# Side-chain swaps in a nanobody against a restriction endonuclease

The starting design was a 126-residue nanobody modelled against a restriction endonuclease from Chitinophagaceae, possibly a single domain of that enzyme.

Target sequence: MAVSDKIQLKHPAGKNAPKISVKTYELFKTAITQILTQTPLITYSDLADKVSEYIRDNRSDFFGSVEWFTVTVKQHLESEGIIETIIENGRKMHKLV

Starting nanobody sequence: QVQLVESGGGSVQAGGSLRLSCAASGNIFILKAMGWFRQAPGKEREGVAALNLGDGKPYYADSVKGRFTVSLDNAKNTVYLQMNSLKPEDTALYYCAAARFFYAPVALDDEYMKYWGQGTQVTVSA

The predicted pose of the binder on its target:
Amino acid sequence: MAVSDKIQLKHPAGKNAPKISVKTYELFKTAITQILTQTPLITYSDLADKVSEYIRDNRSDFFGSVEWFTVTVKQHLESEGIIETIIENGRKMHKLV
Amino acid sequence: QVQLVESGGGSVQAGGSLRLSCAASGNIFILKAMGWFRQAPGKEREGVAALNLGDGKPYYADSVKGRFTVSLDNAKNTVYLQMNSLKPEDTALYYCAAARFFYAPVALDDEYMKYWGQGTQVTVSA
């Protein structure tokens, strides 16, 4: 993979979002979408825990904050219309569109 | 595994000042952000102030800018909220919270906070 192979993430409210490697983006997009297929409606905290398990099971060589990449990629996917956030019983819940 | 203990709440007349303290203990080296949240009766909990523990940069809700100051005493592992020019609208249960990452766009969003204190009451009379 080339060193310049990066993606500029978006934020659903237009705030500044990070640029990350395409390899890392695809890892977290795959994890998040597989988890949401299995658990269709989830809190962020539970999503981040399940992403941690996924990374441990599939890419034990990953280094970095799983929580930071989970929120940044999830919010990018919201900006793309792939994930939506709803309120259920007073809690923010996340799902595939 | 991380404990947060708030103190410094109380009653004060409008225009007064209070300083809240949040002492962190346990496995505190994993913390990357700390902040203050509040919940008034009948309202949703809202972020008040937060601190990036890496560079010390503070973030504030618009409703408290210029009146509240968040700060850190590294030697005591304690975060403070200095509240000046208090208004009746500041009456709430104030919580200290901490997260294992810092990301500015969600710094005041309680969804991403992992550790929470018990809360300390602030009452501001007219």

Residues are numbered sequentially along each chain, not by an antibody scheme. All structures and binding changes here are computational predictions, not observations.

The nanobody met the target through CDR3. Its F101, Y103 and Y112 lay against a largely helical surface that included target Y44, W68 and V71. Binder R100 and D109 formed salt bridges with target E67 and K92, respectively, and binder E111 hydrogen-bonded to target H94. Each variant was made from the best design so far, called the parent.

## Y to M at position 103

In CDR3, Y103 rested against target P18, W68 and T72. Compared with the parent, methionine was predicted to reduce affinity sharply. It touched W68, V71 and T72 but missed P18, suggesting that a flexible chain could not replace the broad ring.

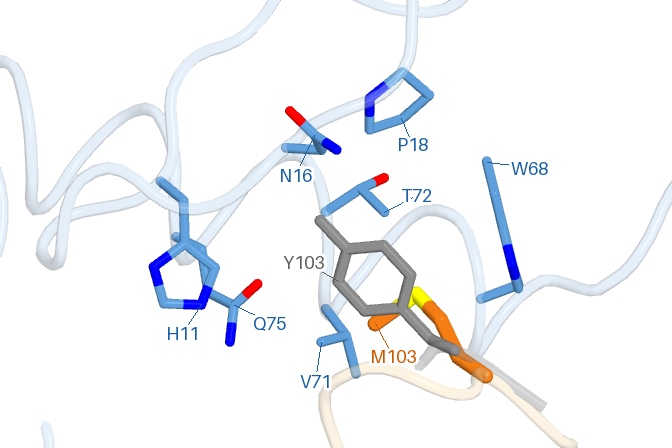
Y to M at position 103 near target P18, W68, V71 and T72, with the old side chain gray, the new one orange and target residues blue. These views use one predicted model apiece and draw its polar contacts as dashes; some don't hold up in repeat predictions, and the text doesn't count them.

## G to R at position 54

G54, in CDR2, had no persistent contact with the target. Arginine was expected to improve binding, and this variant became the parent. R54 made no lasting contact either, so the contacts did not explain the gain.

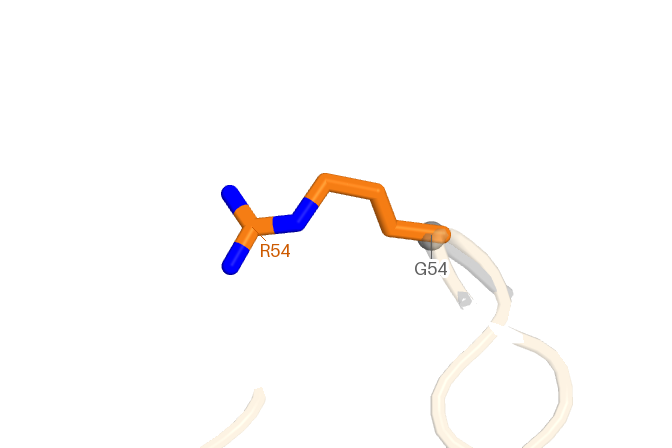
G to R at position 54, with no target residue close enough to draw.

## Y to S at position 112

Y112, in CDR3, lay against target Y44 and V71 and hydrogen-bonded to K74. Once serine was introduced, the modelled interaction weakened greatly. All these contacts disappeared, probably because serine kept a hydroxyl but lacked the ring that supplied reach and packing surface.

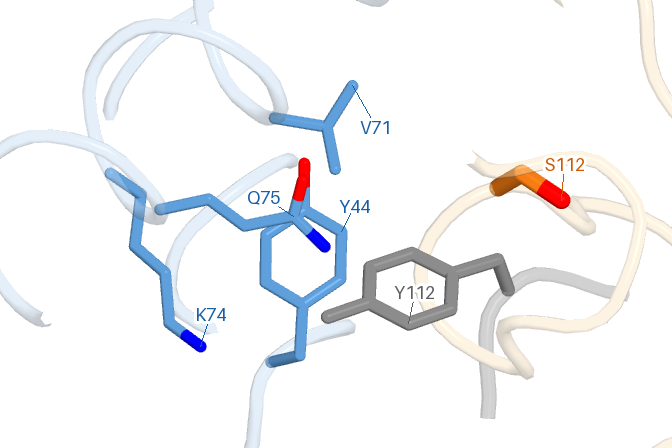
Y to S at position 112, beside target Y44, V71 and K74.

## V to I at position 106

V106, in CDR3, only grazed target V71 and Q75. Isoleucine was predicted to lower affinity relative to the parent. It settled against V71, but the pose shifted and binder F102 lost its backbone hydrogen bond to target W68. The extra bulk may have displaced the loop.

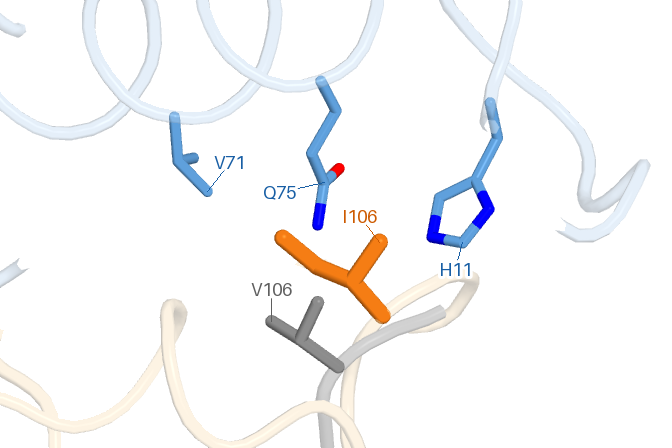
V to I at position 106, near target V71 and Q75.

## Y to E at position 112

The parent's Y112 joined ring packing against target Y44 and V71 with a hydrogen bond to K74. Glutamate was expected to weaken binding severely. The variant could not be placed reliably, so its contacts were unknown. A charge that might pair with K74 apparently could not compensate for the ring.

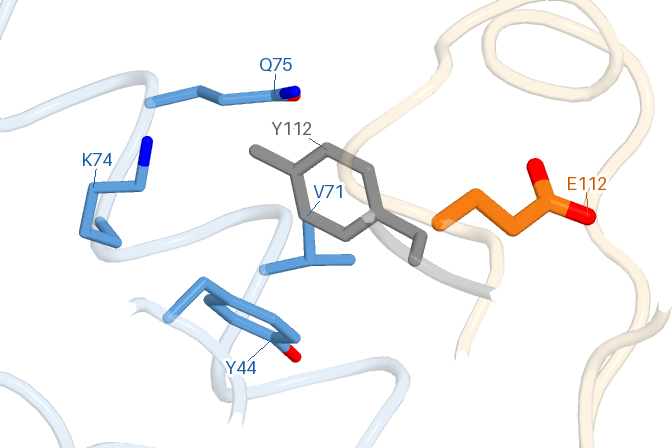
Y to E at position 112, with target Y44, V71 and K74.

## P to N at position 105

P105, in CDR3, nestled against target H11 and K15. With asparagine in place, the computed interaction weakened. N105 kept K15 and hydrogen-bonded to the backbone of target N16, but lost H11. Proline's packing and its restraint on the loop may have been worth more than the new bond.

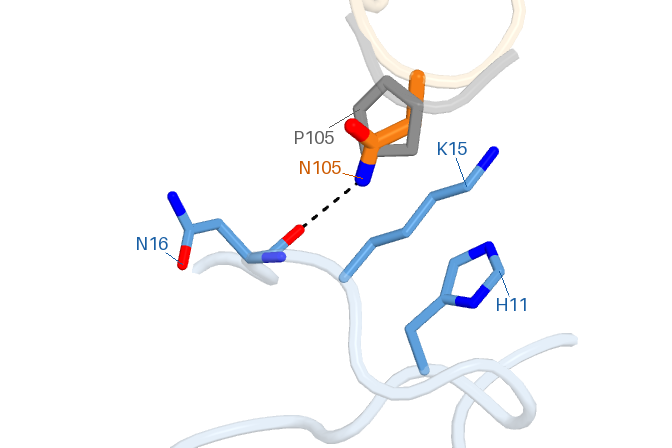
P to N at position 105, near target H11, K15 and N16.

## Y to D at position 103

In this parent, Y103 touched target P18, V71 and T72. Aspartate was predicted to reduce affinity greatly. It contacted and hydrogen-bonded to target W68 but gave up the tyrosine's partners. A short, charged group was probably ill suited to this largely nonpolar patch.

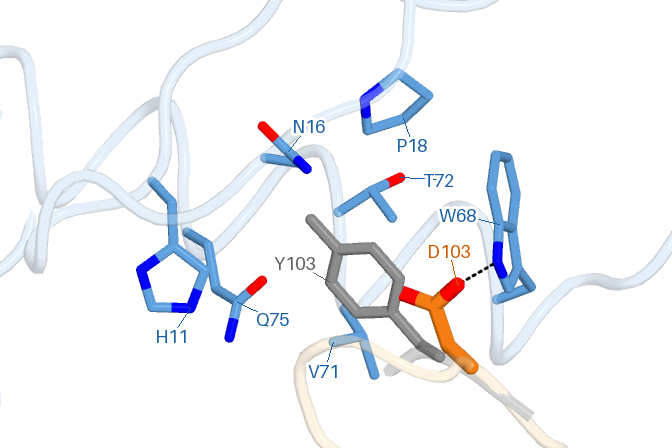
Y to D at position 103, among target P18, W68, V71 and T72.

## F to L at position 102

F102, in CDR3, made a backbone hydrogen bond to target W68. Leucine was expected to weaken binding substantially. The bond survived, leaving the loss unexplained by the contacts. The ring may have helped shape the loop itself.

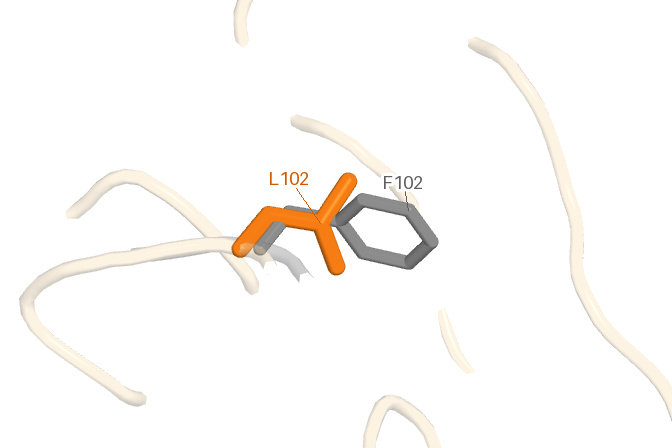
F to L at position 102, with no target residue within drawing range.

## Y to W at position 112

Y112 reached target K74 while lying across Y44 and V71. Once tryptophan was introduced, the predicted interaction became far weaker. No dependable pose emerged. Aromatic character alone seemed insufficient, perhaps because the site needed both tyrosine's size and its hydroxyl.

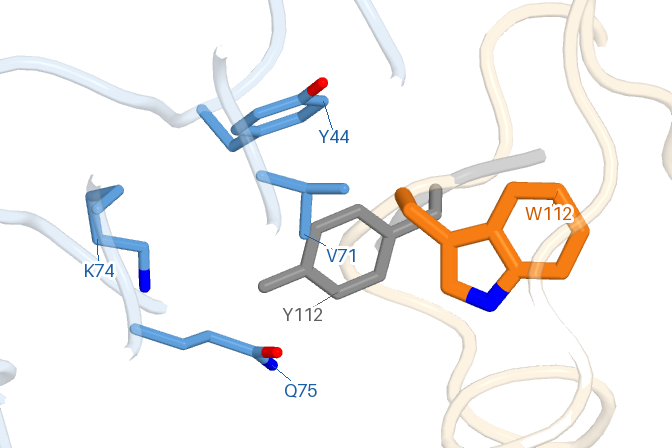
Y to W at position 112, alongside target Y44, V71 and K74.

## K to R at position 114

K114, in CDR3, only brushed target S45. Compared with the parent, arginine was predicted to enhance affinity, and the swap was carried forward alongside R54. R114 lay against S45, hydrogen-bonded to its backbone and formed salt bridges with target D49 and E67. Binder R100 also gained a bridge to D49. Since the charge was unchanged, the likely advantage was arginine's broad guanidinium group, which can engage several partners at once.

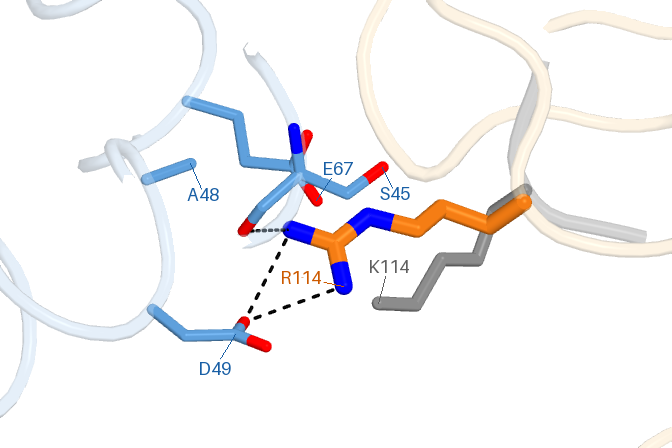
K to R at position 114, near target S45, D49 and E67.

## A to T at position 33

A33, in CDR1, made no sustained target contact. Threonine was expected to leave binding about as it was, and the parent was retained. T33 also stayed clear of the target. Binder D109 lost its salt bridge to target K92, suggesting that this bridge contributed little.

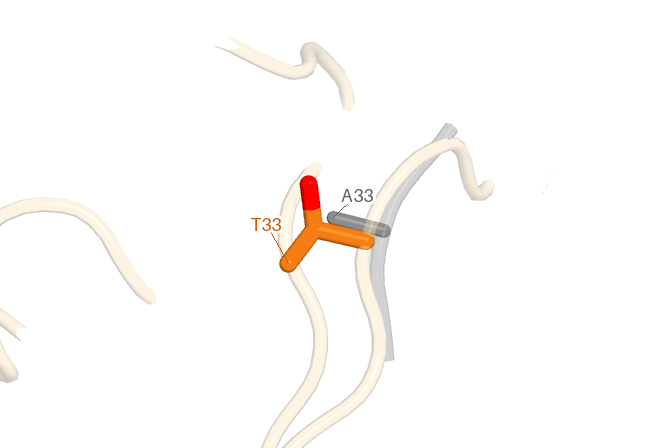
A to T at position 33, with no target residue near enough to show.

## R to Y at position 114

R114 engaged target S45 and the acidic D49 and E67. With tyrosine introduced, the modelled interaction weakened markedly. Y114 touched S45 and D49 and hydrogen-bonded to D49, but a neutral ring apparently could not replace the salt bridges.

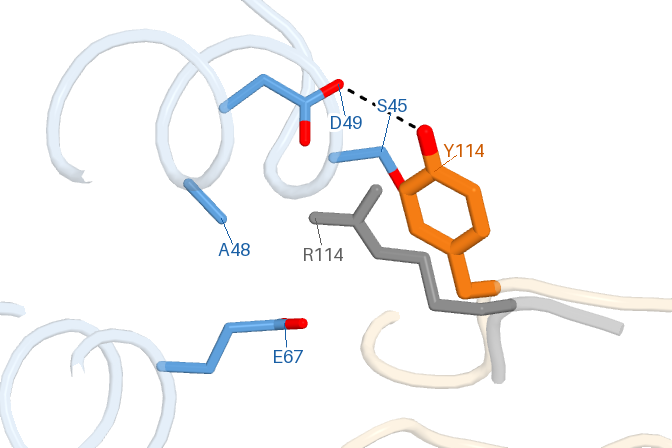
R to Y at position 114, beside target S45, D49 and E67.

## Y to R at position 103

Y103 now spanned target P18, W68, V71 and T72. Arginine was predicted to reduce affinity far below the parent's. It kept W68 and T72 and hydrogen-bonded to the backbone of N16, but lost P18 and V71. Like methionine and aspartate, it probably lacked the flat, nonpolar face this patch favored.

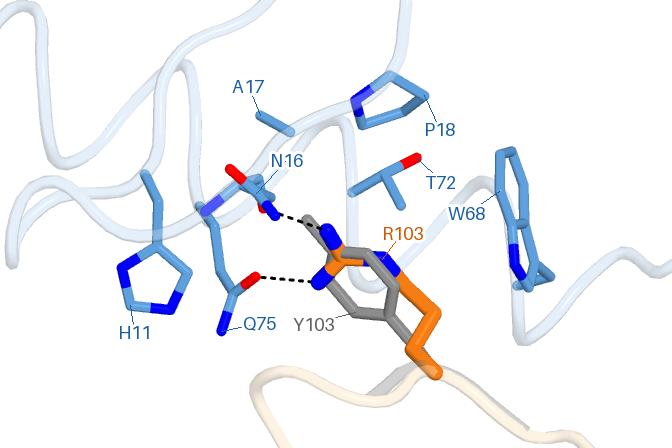
Y to R at position 103, near target N16, P18, W68 and T72.

## V to G at position 106

V106 made only glancing contact with target V71 and Q75. Glycine was expected to leave binding essentially unchanged, so the parent stayed. G106 had no stable contact, while binder Y103 lost target P18 and gained a hydrogen bond to Q75. Taken with isoleucine, this suggested that the position tolerated less bulk more readily than more.

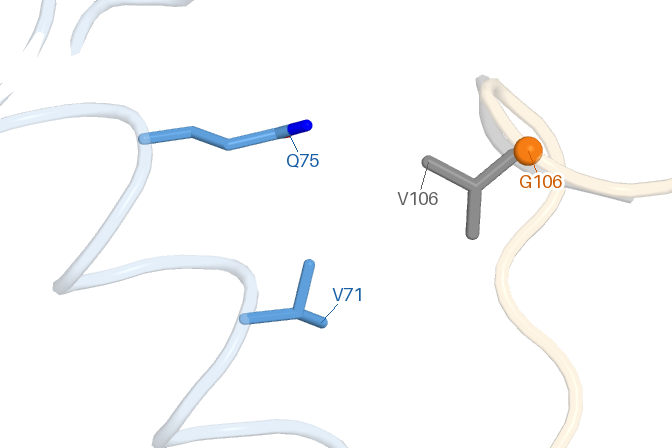
V to G at position 106, next to target V71 and Q75.

## F to K at position 102

F102 held target W68 through a backbone hydrogen bond. Once lysine was introduced, the computed interaction weakened. K102 lost the bond and merely skimmed W68. Because leucine had kept the bond and still fared poorly, the missing ring was the likelier common cause, though the contacts did not show why.

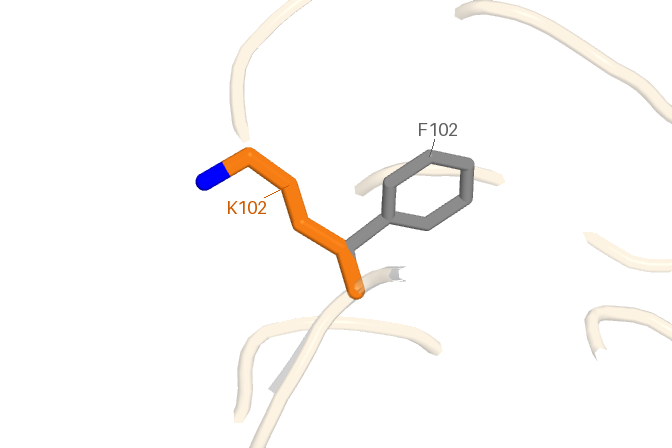
F to K at position 102, with no target residue close enough to appear.

## R to T at position 114

R114 bridged target D49 and E67 and bonded to the S45 backbone. Threonine was predicted to cut affinity sharply relative to the parent. It retained only a faint touch on S45, presumably lacking both the length and the charge to engage the acidic pair.

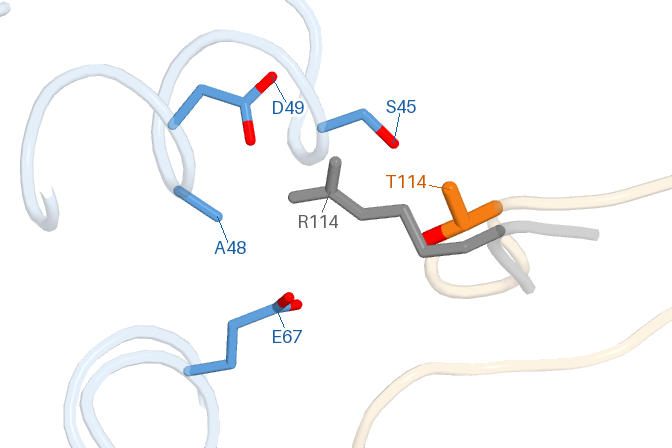
R to T at position 114, with target S45, D49 and E67.

## F to S at position 101

F101, in CDR3, lay across target E67, W68 and V71. Serine was expected to weaken binding greatly. It still touched E67 and W68 but lost V71, and binder Y103 lost its contact with W68. The ring probably both covered nonpolar surface and helped position its neighbors.

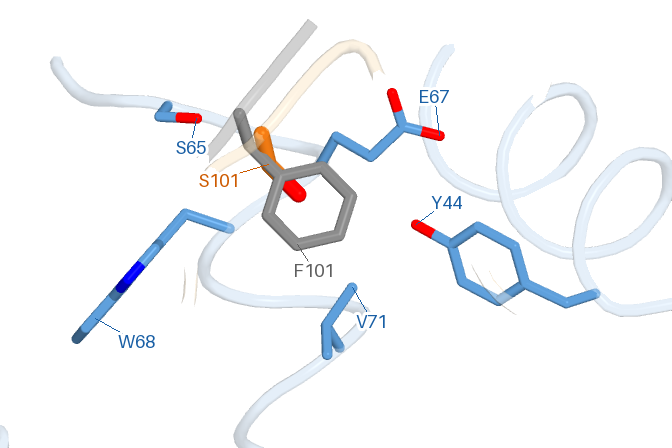
F to S at position 101, near target E67, W68 and V71.

## The final design and what the target favored

The best design carried G to R at position 54 and K to R at position 114. It was predicted to bind better than the start, with a confidently modelled interface.

Final nanobody sequence: QVQLVESGGGSVQAGGSLRLSCAASGNIFILKAMGWFRQAPGKEREGVAALNLRDGKPYYADSVKGRFTVSLDNAKNTVYLQMNSLKPEDTALYYCAAARFFYAPVALDDEYMRYWGQGTQVTVSA

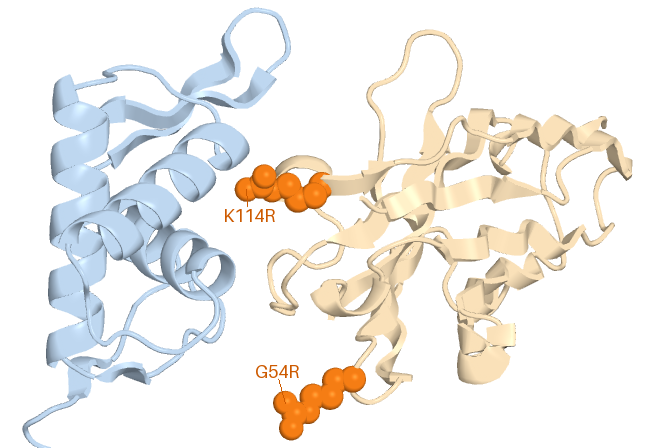
The final complex, with the target pale blue, the binder pale orange and side chains that differ from the start as orange spheres.

The predictions favored an aromatic CDR3 core: F101 over target E67, W68 and V71, Y103 across P18, W68, V71 and T72, and Y112 against Y44 and V71 with a hydrogen bond to K74. They also favored phenylalanine at binder position 102, for unclear reasons, and proline at 105, beside target H11 and K15. Target D49 and E67 were best met by arginine at 114, accompanied by R100. Arginine at 54 helped without an evident contact. Binder R100, D109 and E111 were never swapped, so their own requirements remained untested.

The changes to avoid, by these predictions, were replacing the core rings, even with tryptophan at 112, adding bulk at 106, and removing the positive charge at 114. New hydrogen bonds did not make up for lost packing or lost salt bridges to the target's acidic pair.